Shaping an antibody Fv against a bacterial DUF4258 protein

The target is a bacterial DUF4258 domain-containing protein, possibly represented here by just one domain.

Target sequence: MKRQRWPEWWDWELELSPHLFKRMVDRGFSELDLRMMLEHSRGYRPDIVEGQWVIVTSHRRRTWEVIVEPDFDAERLVVITAYPCWES

Starting antibody Fv: VH: QVQLQQSGAELVRPGASVTLSCKASGYTSKIKAIHWVKQTPVHGLEWIGTITLSSGKTAYNQKFKGKAILTAGKSSSTAYMELRSLTSEDSAVYYCTGWQFDEQYWGQGTLVTVSA VL: DVVMTQTPLSLPVSLGDQASISCRSSQSVKIGEFSNGLHWYLQKPGQSPNLLIYKAHLRASGVPDRFSGSGSGTDFTLKISRVEAEDLGVYFCSQAAQKPYTFGGGTKLEIK

Co-folded model of the target and the binder:
Amino acid sequence: MKRQRWPEWWDWELELSPHLFKRMVDRGFSELDLRMMLEHSRGYRPDIVEGQWVIVTSHRRRTWEVIVEPDFDAERLVVITAYPCWES
Amino acid sequence: QVQLQQSGAELVRPGASVTLSCKASGYTSKIKAIHWVKQTPVHGLEWIGTITLSSGKTAYNQKFKGKAILTAGKSSSTAYMELRSLTSEDSAVYYCTGWQFDEQYWGQGTLVTVSA
Amino acid sequence: DVVMTQTPLSLPVSLGDQASISCRSSQSVKIGEFSNGLHWYLQKPGQSPNLLIYKAHLRASGVPDRFSGSGSGTDFTLKISRVEAEDLGVYFCSQAAQKPYTFGGGTKLEIK
Repeated sequence: MKRQRWPEWWDWELELSPHLFKRMVDRGFSELDLRMMLEHSRGYRPDIVEGQWVIVTSHRRRTWEVIVEPDFDAERLVVITAYPCWES
Repeated sequence: QVQLQQSGAELVRPGASVTLSCKASGYTSKIKAIHWVKQTPVHGLEWIGTITLSSGKTAYNQKFKGKAILTAGKSSSTAYMELRSLTSEDSAVYYCTGWQFDEQYWGQGTLVTVSA
Repeated sequence: DVVMTQTPLSLPVSLGDQASISCRSSQSVKIGEFSNGLHWYLQKPGQSPNLLIYKAHLRASGVPDRFSGSGSGTDFTLKISRVEAEDLGVYFCSQAAQKPYTFGGGTKLEIK
């Protein structure tokens, strides 16, 4: 049986860096799009980078991944990056 | 701007040990883990291991266990690599590298020459 | 260990040519249903490696769009649509899907 409980950090406030805003321009998503991608996620998994997590979602009819890192000291969810996945 | 600044070139004798350093510098660095990479003409690029700066937790390539020892400074901005029982096969350029968000930074490399 | 095999070993080109470099892994480097732990680097003479492409197809910051990466699983390609002099050097692929992380042997891009 798969676990259905979301992680403790799921509802923490987002931390969006100036760097992430560059990705918004480069990859064509707004802060609203990002929040919608997180809200309507299809699943999540640990990233290959320890402490980071991959959120699987959709944007503009493509699969996207949002990379997040929980900051337990600040109780904030740092958004690292987001990108469209490879079309297969 | 974030930089990884490595210690200077080392000329050492066989059987000795040497410690290399890698400091994350710049306005504000958020690099959390440092990877060490060896480069030689014969073997190309080889991953040695990784250290998480805040915890000191390490992961090693089994090929380098016992040869390399990774540690972190108390400030969480400097990583160290000790190379033990040096032989001529340890002569190489050694890089440190780390990620900040989705950007990867590399140090300038440290040349280690092991000579009798 | 996952063995990374690059072809060709040397790629002479004229400026303005399209260039294509292959990287093949001995095991799948998928890190999820839609992601691959495969990266491309350029090492220019006298410099450290610099990231060009990560997760097989994502351009690193500041990398021109004439560079593109493609592939999934075990077969990957780096393409340069119009080679410029600043593109010369040695290209490496690497996998970070499983430890130990491993690198390809390199492809030297040089002017004919």

The site spans a strand surface bearing I80, T81 and Y83, helical residues H19, R23 and R27, and the loops around I48 and W86. Binder residues carry H: or L: for the heavy or light chain, target residues carry no prefix, and numbering is sequential along each chain. All structures and binding outcomes come from computational prediction, not measurement.

The first mutant combines L:G32Y and L:S35G in CDR-L1, where the glycine grazes R45 and the serine hydrogen-bonds to E65. It is expected to bind more weakly than the starting design. The tyrosine packs against R45, V54 and E65 and bonds to E65 and Y83, but the serine's bond and the L:I31 backbone bond to R45 disappear. The added bulk may displace the loop.

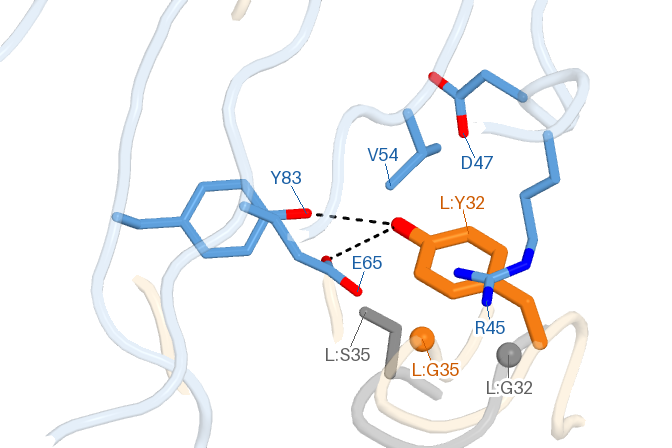
L:G32Y and L:S35G near R45, E65 and Y83, with old side chains gray, new ones orange and target residues blue. Dashes in these pictures mark polar contacts in a single prediction; a bond that most other predictions lack is treated as absent in the text.

L:I31A shortens a residue that packs against I48 and bonds to R45 through its backbone, while L:S35N replaces the partner of E65. Predicted binding worsens. Alanine only brushes its neighbours and asparagine bonds to Y83 instead, so the loop plausibly loses its anchors.

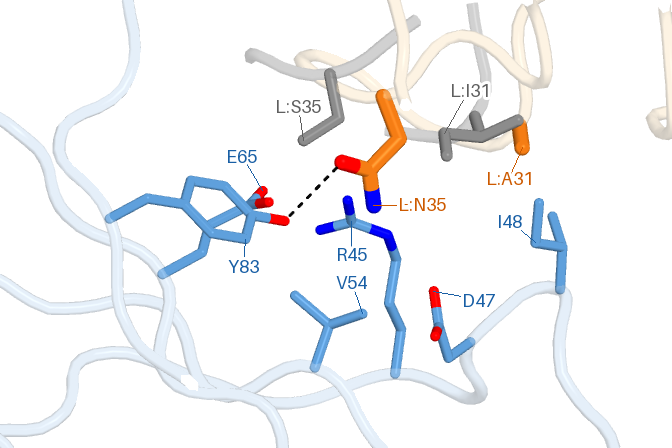
L:S35N and L:I31A near R45, I48, E65 and Y83.

H:D102Q alters a CDR-H3 aspartate that pairs with R23 and R27 and bonds to H19 and T81. It comes with L:F34L, at a ring lying against V56, T63 and C85, and L:Y54F, at a framework hydroxyl bonded to R27. The combination is modelled as destabilizing for binding. The pose shifts: leucine still packs, but glutamine merely rests on I80 and L:F54 has no steady contact. Losing the charge beside the arginines is a likely contributor.

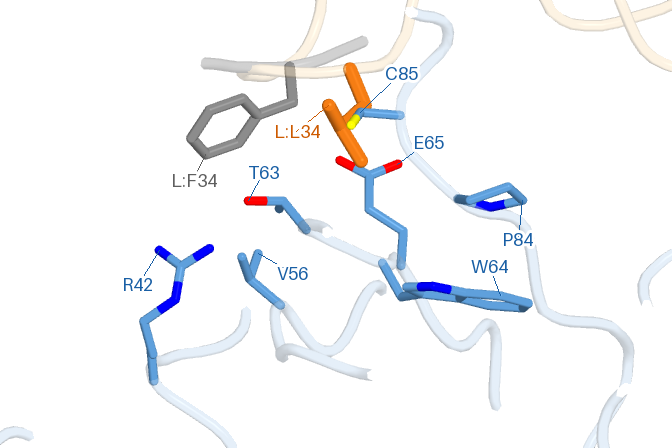
L:F34L near V56, T63, E65 and C85.

H:K32N removes a CDR-H1 salt bridge to E69, and H:F101Y adds a hydroxyl to a CDR-H3 ring packed against H19 and I80. Following these substitutions, predicted binding is enhanced, and both are kept. Asparagine makes no steady contact, while tyrosine extends the packing to S17. The ring may suit this partly polar patch, although the two effects cannot be separated.

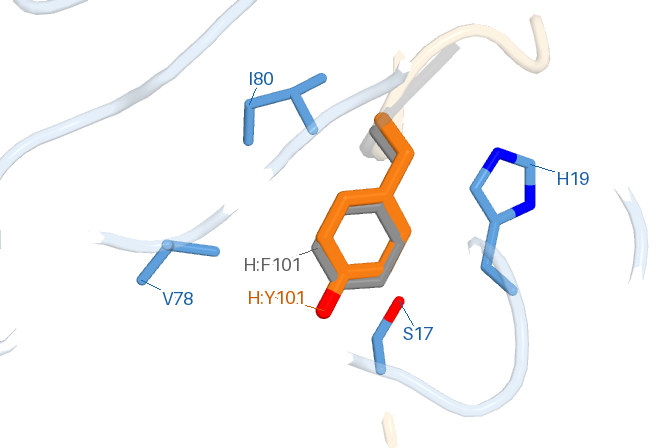
H:F101Y near S17, H19 and I80.

H:K57E reverses a CDR-H2 charge that now only skims E50. In CDR-L2, L:L58V trims a residue against Y83 and L:S61G removes a hydrogen bond to R23. This mutant is predicted to bind more strongly than the best design so far, and it takes that place. Valine still meets Y83, while the glutamate and glycine contribute little directly. H:D102 and L:Y54 lose their bonds to R27, but H:N32 and H:A33 settle against E50, suggesting a favourable reseating.

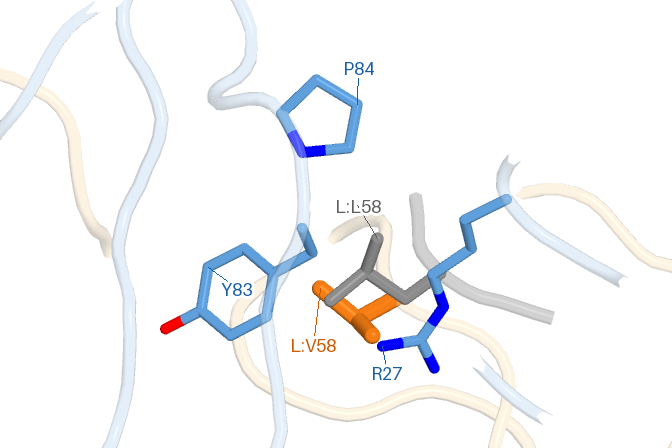
L:L58V near R27, Y83 and P84.

H:D102K puts a positive charge where aspartate engages R23 and T81, and L:S35D puts a negative one where serine bonds to E65. The computed verdict is much worse binding. No reliable pose emerges, but each substitution would confront a like charge, making repulsion a reasonable explanation.

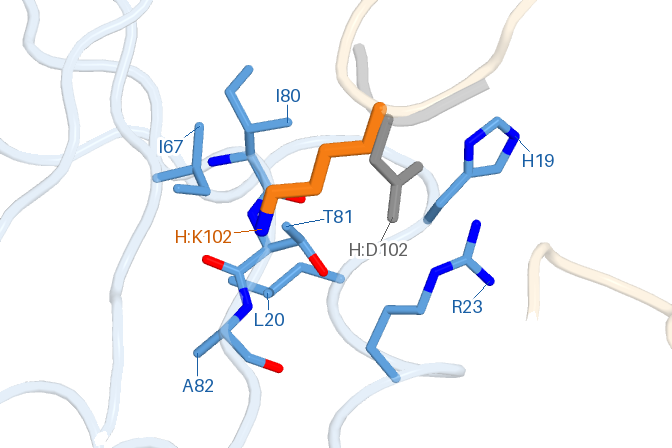
H:D102K, laid onto the earlier design's pose, near H19, R23 and T81.

H:K30L and H:A33K change CDR-H1 residues that respectively pair with D71 and pack against E50, while L:I31M changes the residue on I48. The set is predicted to be strongly destabilizing. Methionine preserves the old contacts and the new lysine pairs with E50, but the D71 bridge goes, as do the contacts of H:N32 with E50 and H:W99 with V49. Lysine may be too large for this spot.

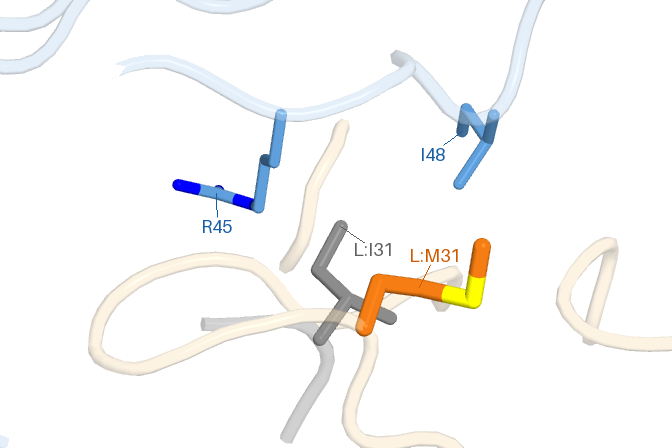
L:I31M beside R45 and I48.

H:A33V enlarges the alanine against E50, and L:K55Y replaces a CDR-L2 lysine that pairs with D47, packs against I48 and bonds to Y83. With these changes, modelled binding is reduced. Tyrosine still reaches these residues but offers D47 only a neutral hydrogen bond, and valine loses E50. Weaker charge pairing or crowding could be responsible.

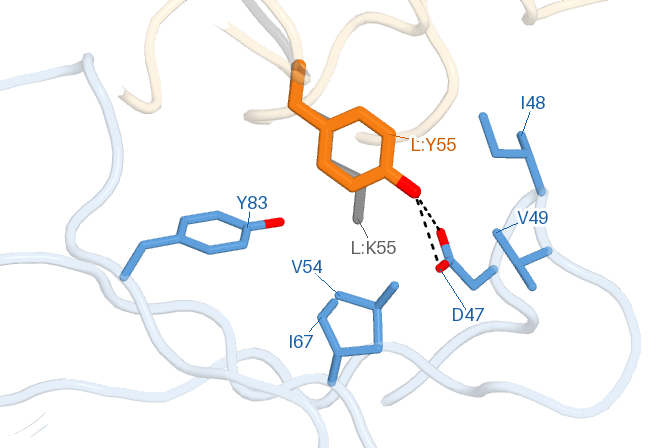
L:K55Y near D47, I48 and Y83.

L:I31Y places a ring at the contact with R45 and I48, and L:G61E adds an acid where glycine just reaches R23. The mutant is expected to bind far more weakly than the best design so far. Tyrosine gains contacts with P46 and D47, and glutamate pairs with R23 but lies close to D26. That repulsion, or the added bulk, may outweigh the gains.

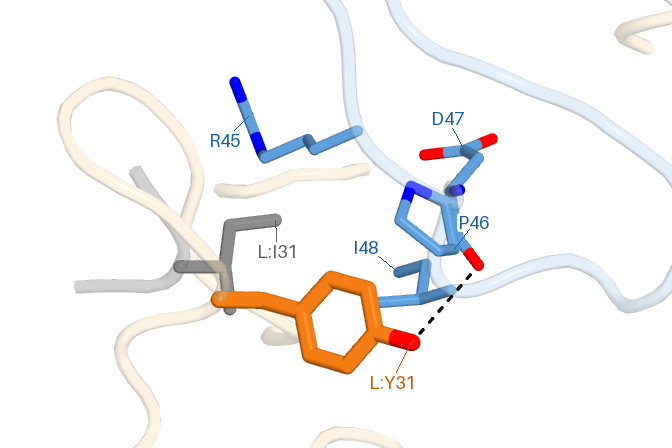
L:I31Y near R45, P46, D47 and I48.

H:A33S adds a hydroxyl beside E50, while H:D102N neutralizes the partner of R23 and T81. Predicted binding worsens sharply, and the model finds no dependable pose. Asparagine nearly matches aspartate in shape, which points to the charge as important, though the serine may share responsibility.

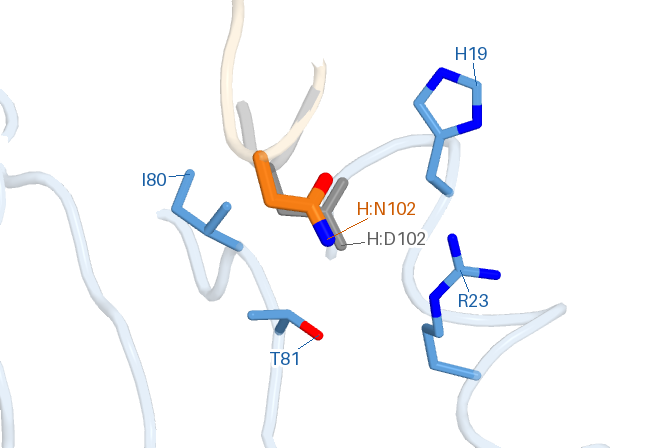
H:D102N near H19, R23 and T81.

H:K30R conserves the charge facing D71, and H:Y105H changes a CDR-H3 residue without a steady target contact. The pair is computed to be roughly neutral and is not kept. Arginine bridges both E69 and D71, histidine remains unengaged, and H:N32 loses E50, so gains and losses may cancel.

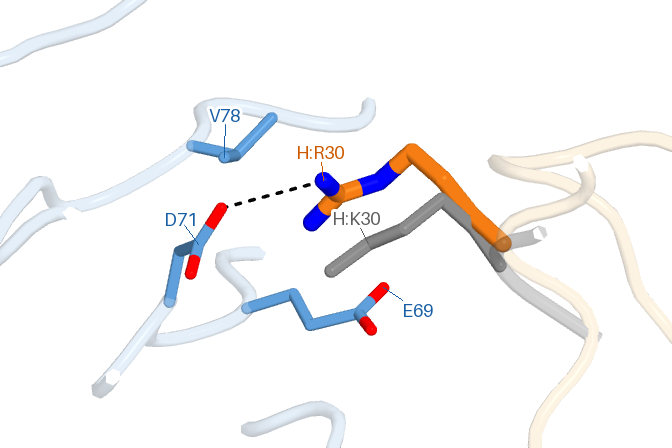
H:K30R near E69 and D71.

H:S54K lengthens an unengaged CDR-H2 serine, and L:F34G removes the ring lying against T63 and C85. Following these substitutions, predicted binding is enhanced, and both are carried forward. Lysine pairs with D73, glycine forms a backbone-to-backbone hydrogen bond with W86, and H:E103 gains a bond to H19. Removing the ring probably lets the main chains approach, while the lysine exploits an acidic edge.

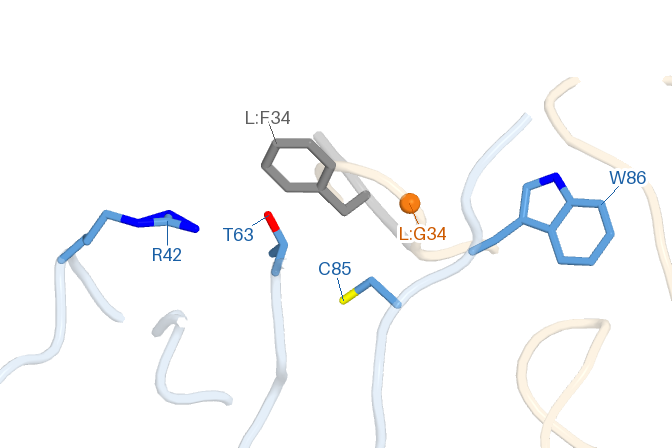
L:F34G near T63, C85 and W86.

H:K30H replaces the partner of D71, while L:H39M in CDR-L1 and L:A96V in CDR-L3 change residues at the fringe of I48. Binding is expected to be on par with the best design so far, which is retained. Histidine gives up the salt bridge, methionine stays marginal, and valine packs against I48 as L:I31 leaves it. The D71 bridge thus appears dispensable here.

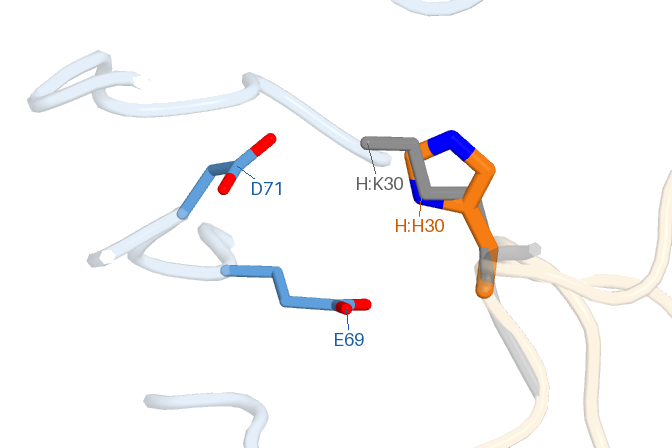
H:K30H near E69 and D71.

L:E33D shortens a CDR-L1 glutamate in light contact with R42, T63, E65 and C85, and L:G61S restores serine near R23. The predicted verdict is much worse binding. Both new residues touch the target only faintly, yet L:G34 loses its bond to W86, and H:A33 and H:H35 lose E50. Local contacts do not explain so large an effect.

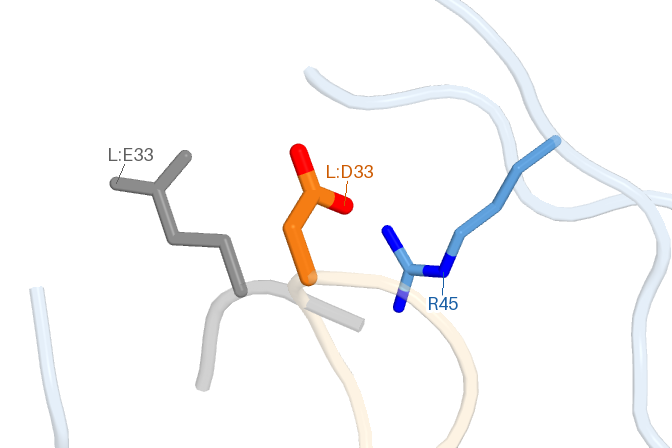
L:E33D near R45, with the old binder laid onto the new pose.

H:E103D shortens a CDR-H3 glutamate that bonds to H19 and pairs with R23, and L:G37S enlarges a CDR-L1 glycine grazing I48. These changes are modelled as strongly destabilizing. Aspartate keeps the salt bridge but not the H19 bond, serine packs against I48, and heavy-chain contacts with E50 are lost. Shorter reach or crowding at I48 may unseat the binder.

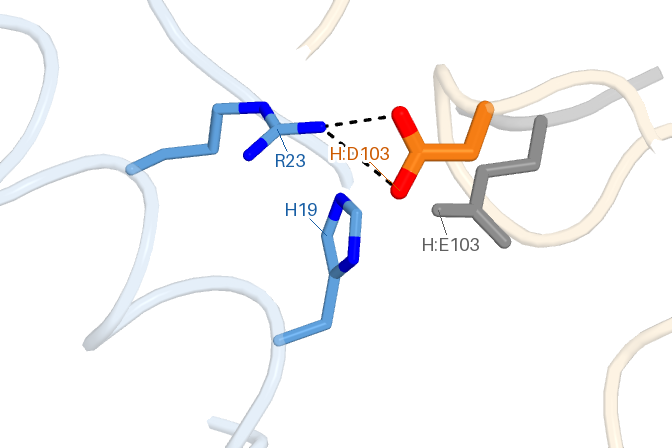
H:E103D beside H19 and R23.

L:G34F and L:V58L restore the original residues where glycine bonds to W86 and valine packs against Y83. After these reversions, computed binding is reduced. Leucine still meets Y83 and phenylalanine regains V56, T63 and C85, but the backbone bond disappears and L:H57 leaves C85. This supports, without isolating, the value of a close main-chain approach.

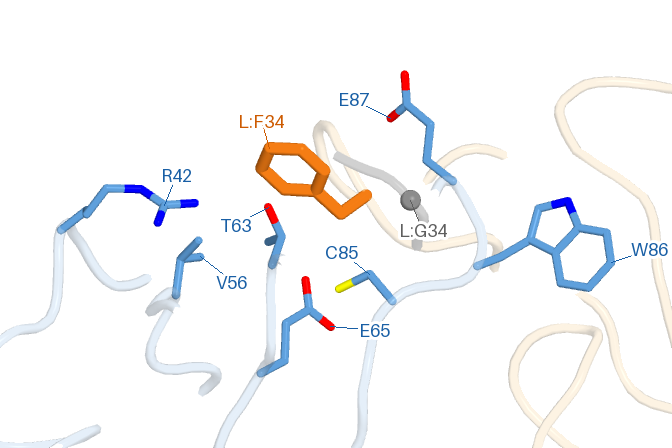
L:G34F near V56, T63, C85 and W86.

The best design overall carries H:K32N, H:S54K, H:K57E, H:F101Y, L:F34G, L:L58V and L:S61G. Its interface is confidently modelled, and it is predicted to bind far better than the start.

Final sequence: VH: QVQLQQSGAELVRPGASVTLSCKASGYTSKINAIHWVKQTPVHGLEWIGTITLKSGETAYNQKFKGKAILTAGKSSSTAYMELRSLTSEDSAVYYCTGWQYDEQYWGQGTLVTVSA VL: DVVMTQTPLSLPVSLGDQASISCRSSQSVKIGEGSNGLHWYLQKPGQSPNLLIYKAHVRAGGVPDRFSGSGSGTDFTLKISRVEAEDLGVYFCSQAAQKPYTFGGGTKLEIK

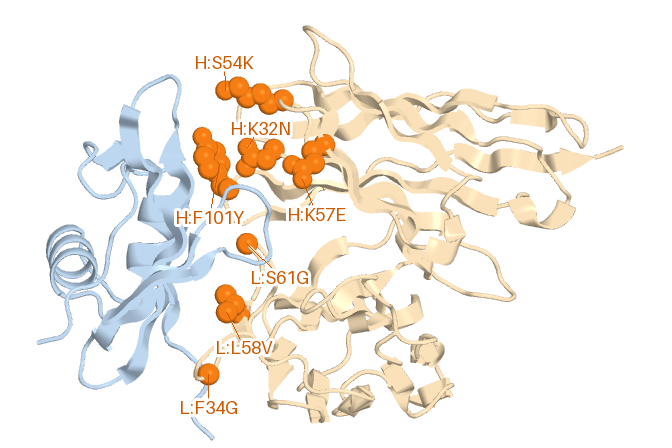
The final complex, with the target pale blue, the binder pale orange and side chains differing from the start as orange spheres.

Because substitutions came in groups, the preferences of single positions remain inferences. The predictions favor an acidic CDR-H3, with H:D102 and H:E103 facing R23, T81 and H19, beside an aromatic H:Y101 over S17, P18 and I80. The target's acids are met by lysines at L:K55 for D47 and H:K54 for D73, and by the hydroxyl of L:S35 for E65, while the H:K30 bridge to D71 seems negotiable. Modest hydrophobic side chains suit L:I31 against I48 and L:V58 against Y83, with L:H57 packed against C85 and W86. Small residues are favored at H:A33 beside E50, L:G34 beside W86 and L:G61 near R23. The predictions disfavor removing the charge of H:D102, shortening H:E103 or L:E33, placing like charges together, and adding bulk to CDR-L1 merely to gain contacts.